Client: The target is a DNA-binding protein from Pseudomonadota: MNNSFSTPEIRPINWRVNDFCQAHGICRTSFYEEVKRGELKIIKYGSRTLVPDSEAKAWQERRLLGGSA

The starting minibinder is: SNSSLSALERAGRFLKEFLKDVPEVQEIVKNLDVSEKSRKKLRGIIKEKLKEEFGVPEEDAEDNAEDMAEEFINFIRVMKGEEGEEEEEG

Modelled complex:
Amino acid sequence: MNNSFSTPEIRPINWRVNDFCQAHGICRTSFYEEVKRGELKIIKYGSRTLVPDSEAKAWQERRLLGGSA
Amino acid sequence: SNSSLSALERAGRFLKEFLKDVPEVQEIVKNLDVSEKSRKKLRGIIKEKLKEEFGVPEEDAEDNAEDMAEEFINFIRVMKGEEGEEEEEG
Repeated sequence: MNNSFSTPEIRPINWRVNDFCQAHGICRTSFYEEVKRGELKIIKYGSRTLVPDSEAKAWQERRLLGGSA
Repeated sequence: SNSSLSALERAGRFLKEFLKDVPEVQEIVKNLDVSEKSRKKLRGIIKEKLKEEFGVPEEDAEDNAEDMAEEFINFIRVMKGEEGEEEEEG
């Protein structure tokens, strides 16, 4: 039994912009640059701007597969 | 590519283009003005741009604009430290 008292890998259904940026190590300006380029989709819900987790995963896969140069 | 471009320089260049038509921003950049008054003006200006260009709701636009204004001020601060070196057009 290797399960200890830890749940660090909880992913939200929708990411708030600030949480998305912190999790992926990008600044707010780079975030909006990606959105303007059409590489990252956002949604609006109430008074929140969010990134759906499905979009976050797709975006991350595209960038992670860029090679090891 | 990743040659020579820093994350701060890339972000600053994007913000310059994103805000280029705003006279108040043009003056801030021209004067390399990193004062608290400039930061406050930039926050308001960026907030309105986020709402218009990306449809960002008011609360998120204000919060994100605060961070983006700090990023732009840091970009200007770097340019200010490099003041005195101007490229010649050939």

How does it sit?

Consultant: All structures and binding effects here are computed predictions, not measurements. The binder mainly covers one target helix. Binder F14, L50, F54, V56, N64 and M68 surround target Y32. Binder R10, E53, D60 and D67 form salt bridges with target E33, K36, R48 and R28, respectively, and binder E71 hydrogen-bonds to the backbone of target R28 and T29.

Client: Are the first round's replacements, E53Y and M68Y, expected to increase affinity?

Consultant: No, a large decrease is expected. Binder E53, in helix 3, pairs with target K36, while M68, in helix 4, lies against target R28, T29 and Y32. Tyrosines remove a charge and may crowd the interface, but the variant cannot be placed reliably.

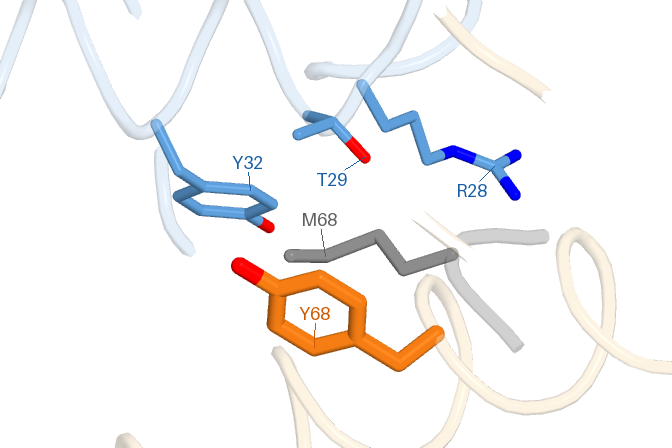
Binder M68Y, old side chain gray and new orange, with target R28, T29 and Y32 in blue. Here and below, any dashes link polar atoms that lie close in one sampled model; some don't hold up in repeat predictions, and the text doesn't count them.

Client: Could P57S with N64D cost the binder some grip?

Consultant: No, the predicted grip tightens, making this the incumbent. Binder N64 only rests on target Y32; D64 hydrogen-bonds to it and pairs with positively charged target R28. In the binder's loop, S57 adds a hydrogen bond to target S47's backbone. Either replacement could explain the gain.

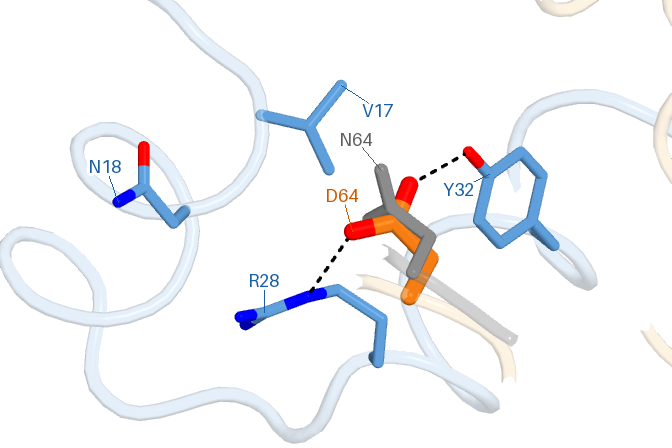
Binder N64D with target R28 and Y32.

Client: If the incumbent acquires D64A and N74D, which way would binding move?

Consultant: Downward, the prediction says. Binder A64 still touches target R28 but loses the salt bridge and its contact with target Y32. That is the likelier cause, since binder position 74 makes no lasting contact either way.

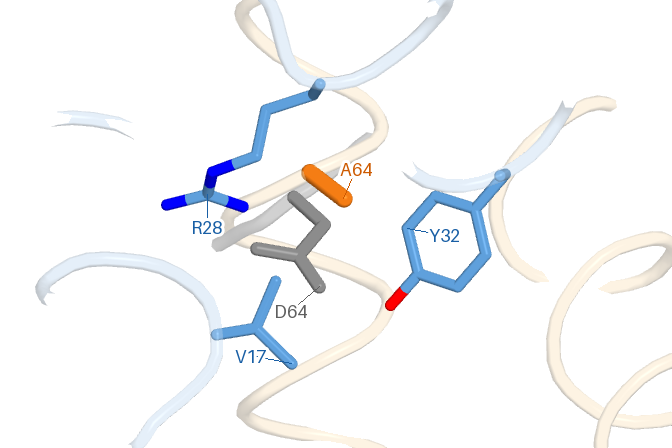
Binder D64A with target R28 and Y32.

Client: For E89N with G90Q, what is the direction of any change?

Consultant: No change is predicted, so the incumbent stays. Both sit in the binder's tail, which does not engage the target before or after.

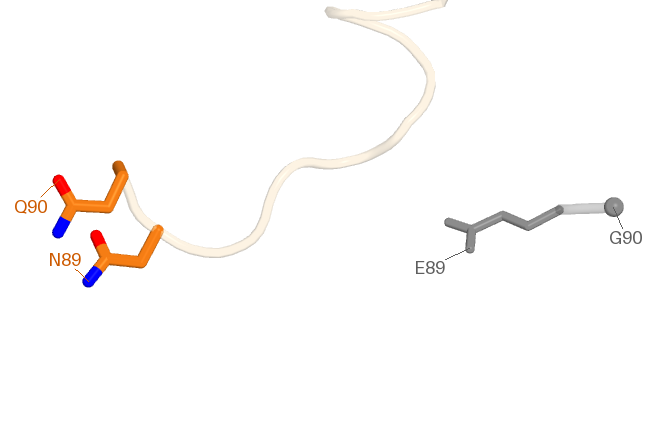
Binder E89N and G90Q, the old binder overlaid on the new pose, with no target residue close enough to draw.

Client: Are D60M and E71L expected to raise affinity?

Consultant: No, a decrease is expected. Binder M60 trades a hydrogen bond to target T49's backbone for packing against target V17, Y32 and T49. Binder L71 loses the glutamate's hold on target C27, R28 and T29, plausibly the greater cost, as leucine's side chain cannot hydrogen-bond.

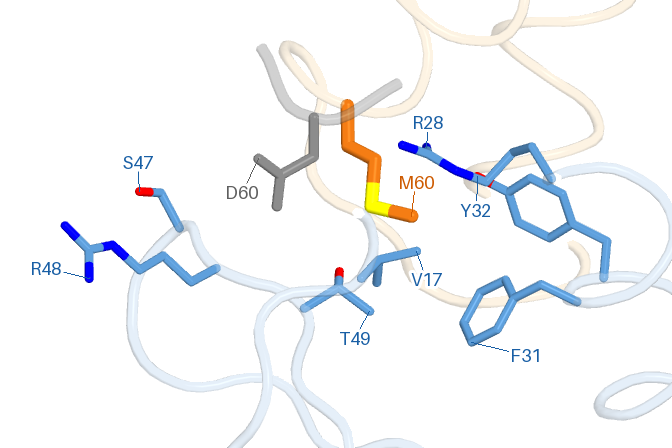
Binder D60M with target V17, Y32 and T49.

Client: Could F18Q with E89N loosen the grip?

Consultant: No, the modelled grip tightens, and both carry forward. Binder F18, in helix 1, has no steady partner, whereas Q18's amide hydrogen-bonds to target K36. Binder N89 stays unengaged, so the glutamine is probably responsible.

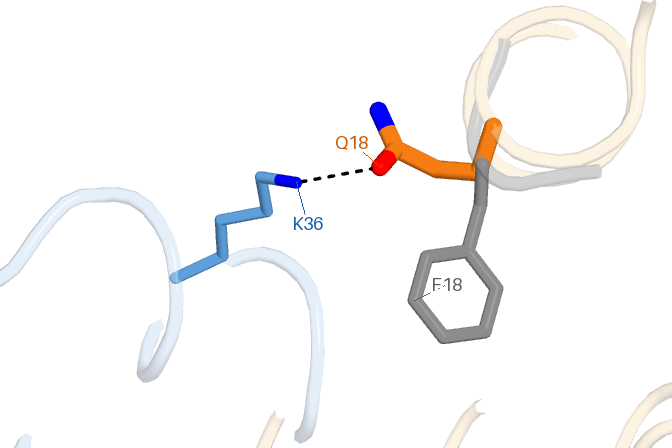
Binder F18Q with target K36.

Client: Suppose the incumbent takes F14W and D64N. Where does binding go?

Consultant: Probably nowhere; the prediction is flat, and neither is kept. Binder W14 retains phenylalanine's contacts with target Y32, E33 and K36 and also reaches T29. Binder N64 gives up the salt bridge to target R28 and the hydrogen bond to Y32. A gain may be offsetting a loss.

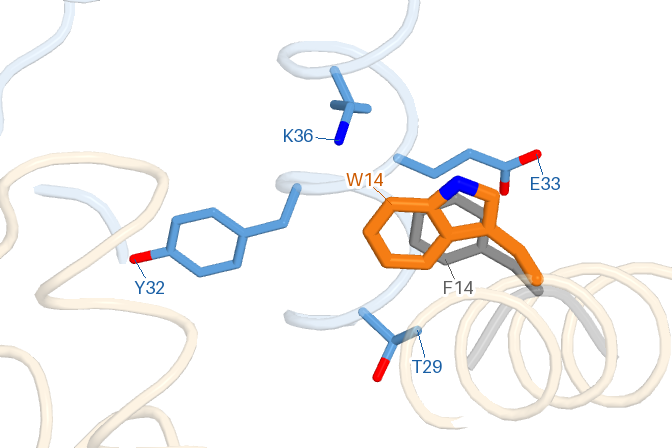
Binder F14W with target T29, Y32, E33 and K36.

Client: Which direction does binding take with E59M and E71R?

Consultant: Downward: predicted binding deteriorates. Binder R71 still touches target C27 but loses the hydrogen bonds to R28 and T29. Backbone amides at the start of a helix suit a negatively charged acceptor, which arginine is not. Binder M59 loses only a glancing contact with target S47.

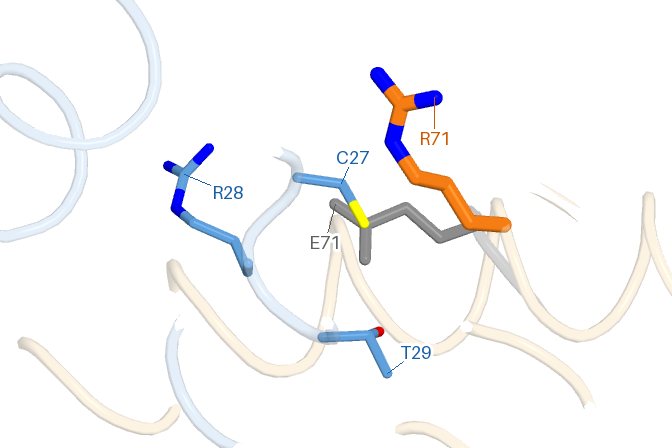
Binder E71R with target C27, R28 and T29.

Client: Should we expect higher affinity from G55D with S57V?

Consultant: No change is expected, and the incumbent stands. Binder G55 grazes target K44, while D55 hydrogen-bonds to it through its own backbone. Binder V57 keeps touching target S47 without serine's hydrogen bond, and binder D60's bond to target T49 disappears. These shifts may balance out.

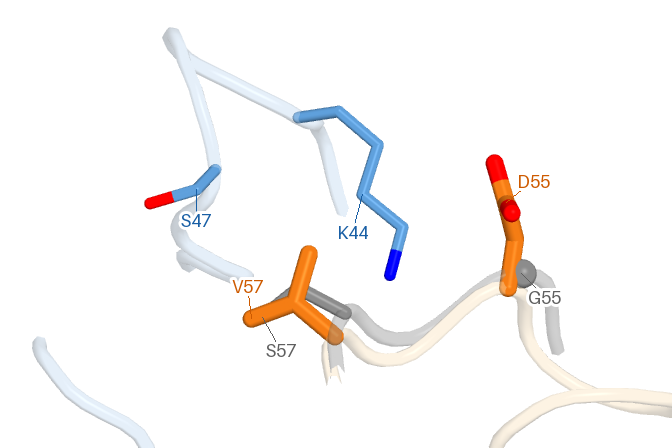
Binder S57V and G55D with target K44 and S47.

Client: Might E59P with E71I cost some grip?

Consultant: Yes, the predicted grip loosens sharply, and no dependable structure emerges. Isoleucine cannot reproduce binder E71's hydrogen bonds to target R28 and T29, and proline may disturb the binder's helix 4, though both explanations are inferences.

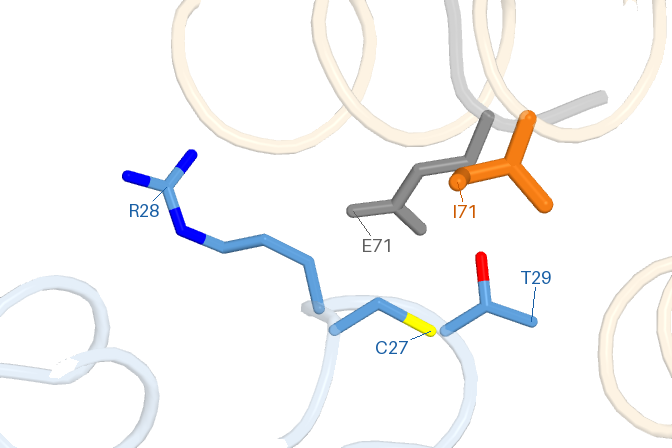
Binder E71I with target C27, R28 and T29.

Client: Were the incumbent to acquire S57D and E71K, how would binding move?

Consultant: Far downward, by prediction. Binder D57 still touches and hydrogen-bonds to target S47, but binder K71 keeps only its contact with target C27. Losing the hydrogen bonds while putting positive charge near target R28 probably does the harm.

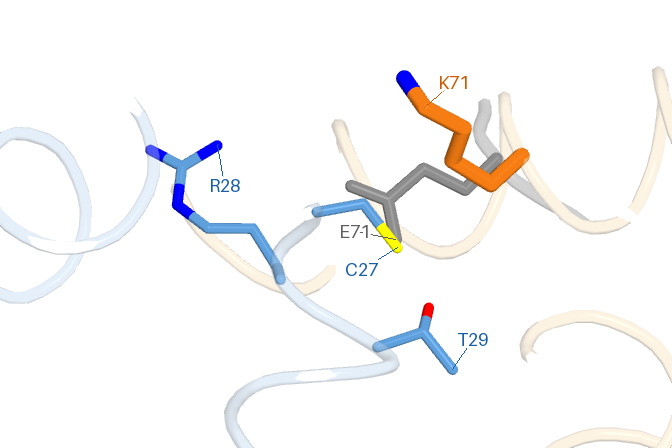
Binder E71K with target C27, R28 and T29.

Client: For D60L with D63R, is there a shift either way?

Consultant: None is computed, so neither is adopted. Binder L60 exchanges the bond to target T49's backbone for hydrophobic contact with V17. Binder D63 only brushes target R28; R63 hydrogen-bonds to target N18 but brings a like charge near R28. The trades seem to cancel.

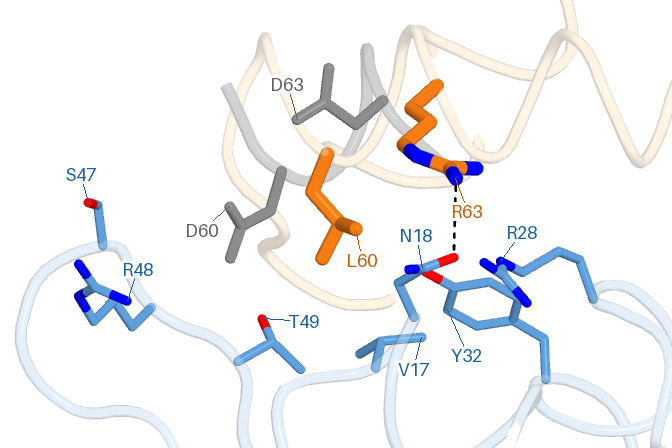
Binder D60L and D63R with target V17, N18, R28 and T49.

Client: Is F14L with E59Q expected to increase affinity?

Consultant: No, a large decrease is expected. Binder F14 lies across target Y32, E33 and K36, while binder E59 hardly meets the target. Leucine may be too small to replace the ring, but the variant's placement is too uncertain to tell.

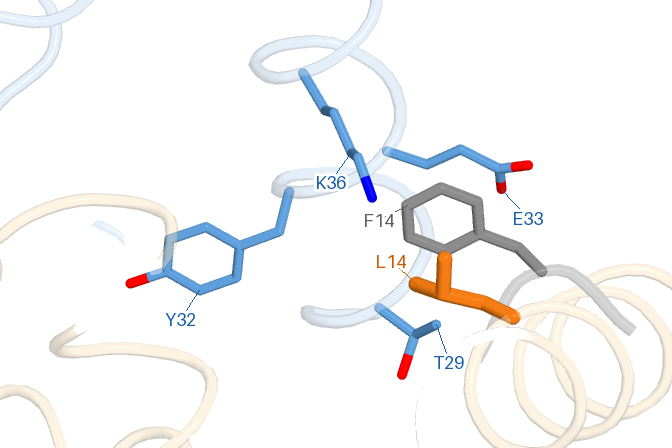
Binder F14L with target Y32, E33 and K36.

Client: Could a round with Q18F and D67G weaken the hold?

Consultant: Yes, the modelled hold weakens. Binder F18 loses the hydrogen bond to target K36, and binder G67 loses both packing and charge pairing with target R28. Binder E71's bonds to the target backbone also go, perhaps because glycine loosens helix 4.

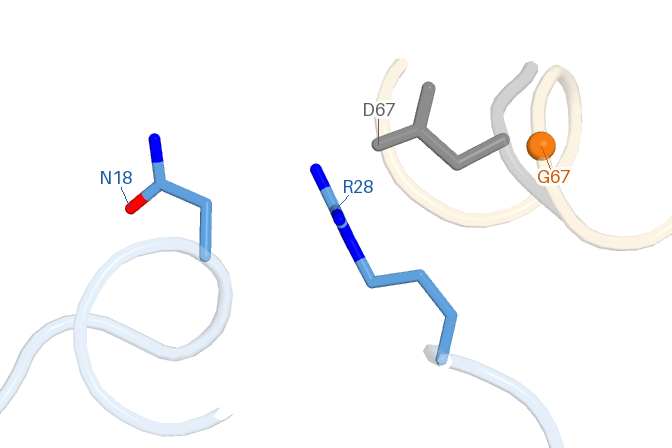
Binder D67G with target N18 and R28.

Client: If the incumbent acquires D67A and G90Q, which way does binding go?

Consultant: Upward, by prediction, giving a new incumbent. Binder A67 loses the salt bridge to target R28 but still packs against it, and binder D60 regains its bridge to target R48. Binder Q90, like the glycine, has no lasting contact. Alanine may steady the helix; the contacts alone do not settle the cause.

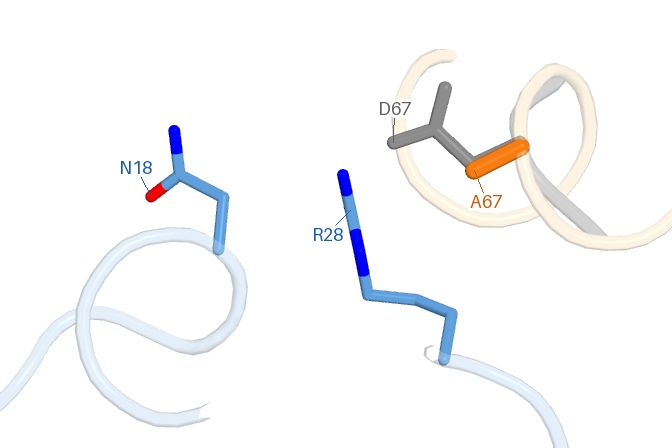
Binder D67A with target N18 and R28.

Client: What direction does binding take for G55D with D64M?

Consultant: Steeply downward in the prediction, with no trustworthy pose. Methionine cannot supply binder D64's polar bonds to target R28 and Y32, and may be too long there. G55D, near target K44, is tolerated alongside S57V, so suspicion falls on D64M.

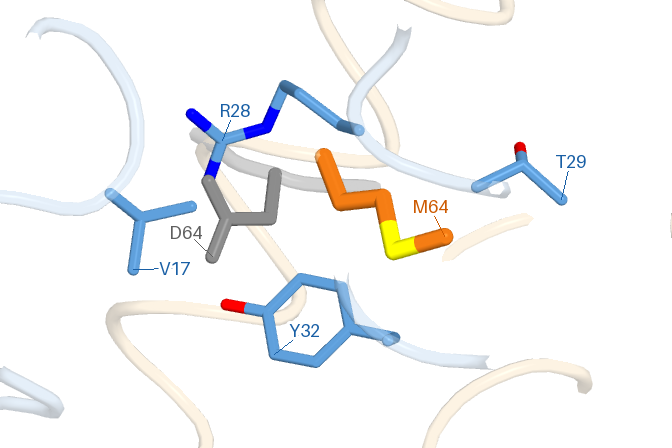
Binder D64M with target R28 and Y32.

Client: Which design is best overall?

Consultant: The one carrying F18Q, P57S, N64D, D67A, E89N and G90Q. It has a confidently modelled interface and is predicted to bind far better than the start: SNSSLSALERAGRFLKEQLKDVPEVQEIVKNLDVSEKSRKKLRGIIKEKLKEEFGVSEEDAEDDAEAMAEEFINFIRVMKGEEGEEEENQ

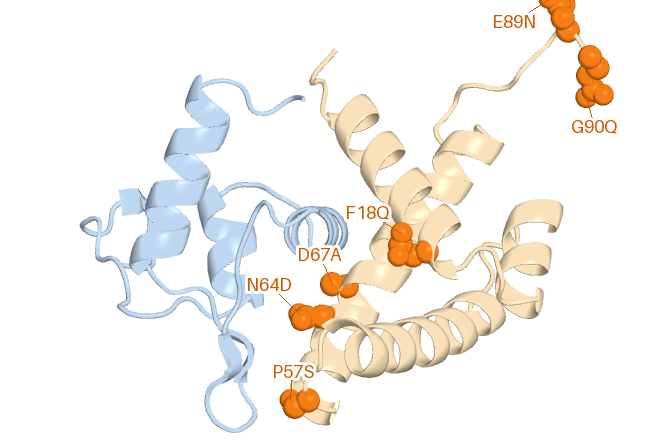
The final complex, target pale blue and binder pale orange, with side chains that differ from the start as orange spheres.

Client: What does this target want from a binder?

Consultant: Replacements come in pairs, so individual roles are inferred. The predictions favor glutamate at binder position 71, bonding to the backbone of target R28 and T29, and a short polar residue at binder 64, preferably aspartate, between target R28 and Y32. They favor an aromatic ring at binder 14, with F54 and M68 retained around target Y32. Binder Q18 and E53 suit target K36, serine at binder 57 suits target S47, and alanine suffices at binder 67.

Binder positions 55, 57, 60, 63 and the tail appear more forgiving. The predictions argue against hydrophobic or positive side chains at binder 71, alanine or methionine at 64, leucine at 14, glycine at 67, and paired tyrosines at 53 and 68.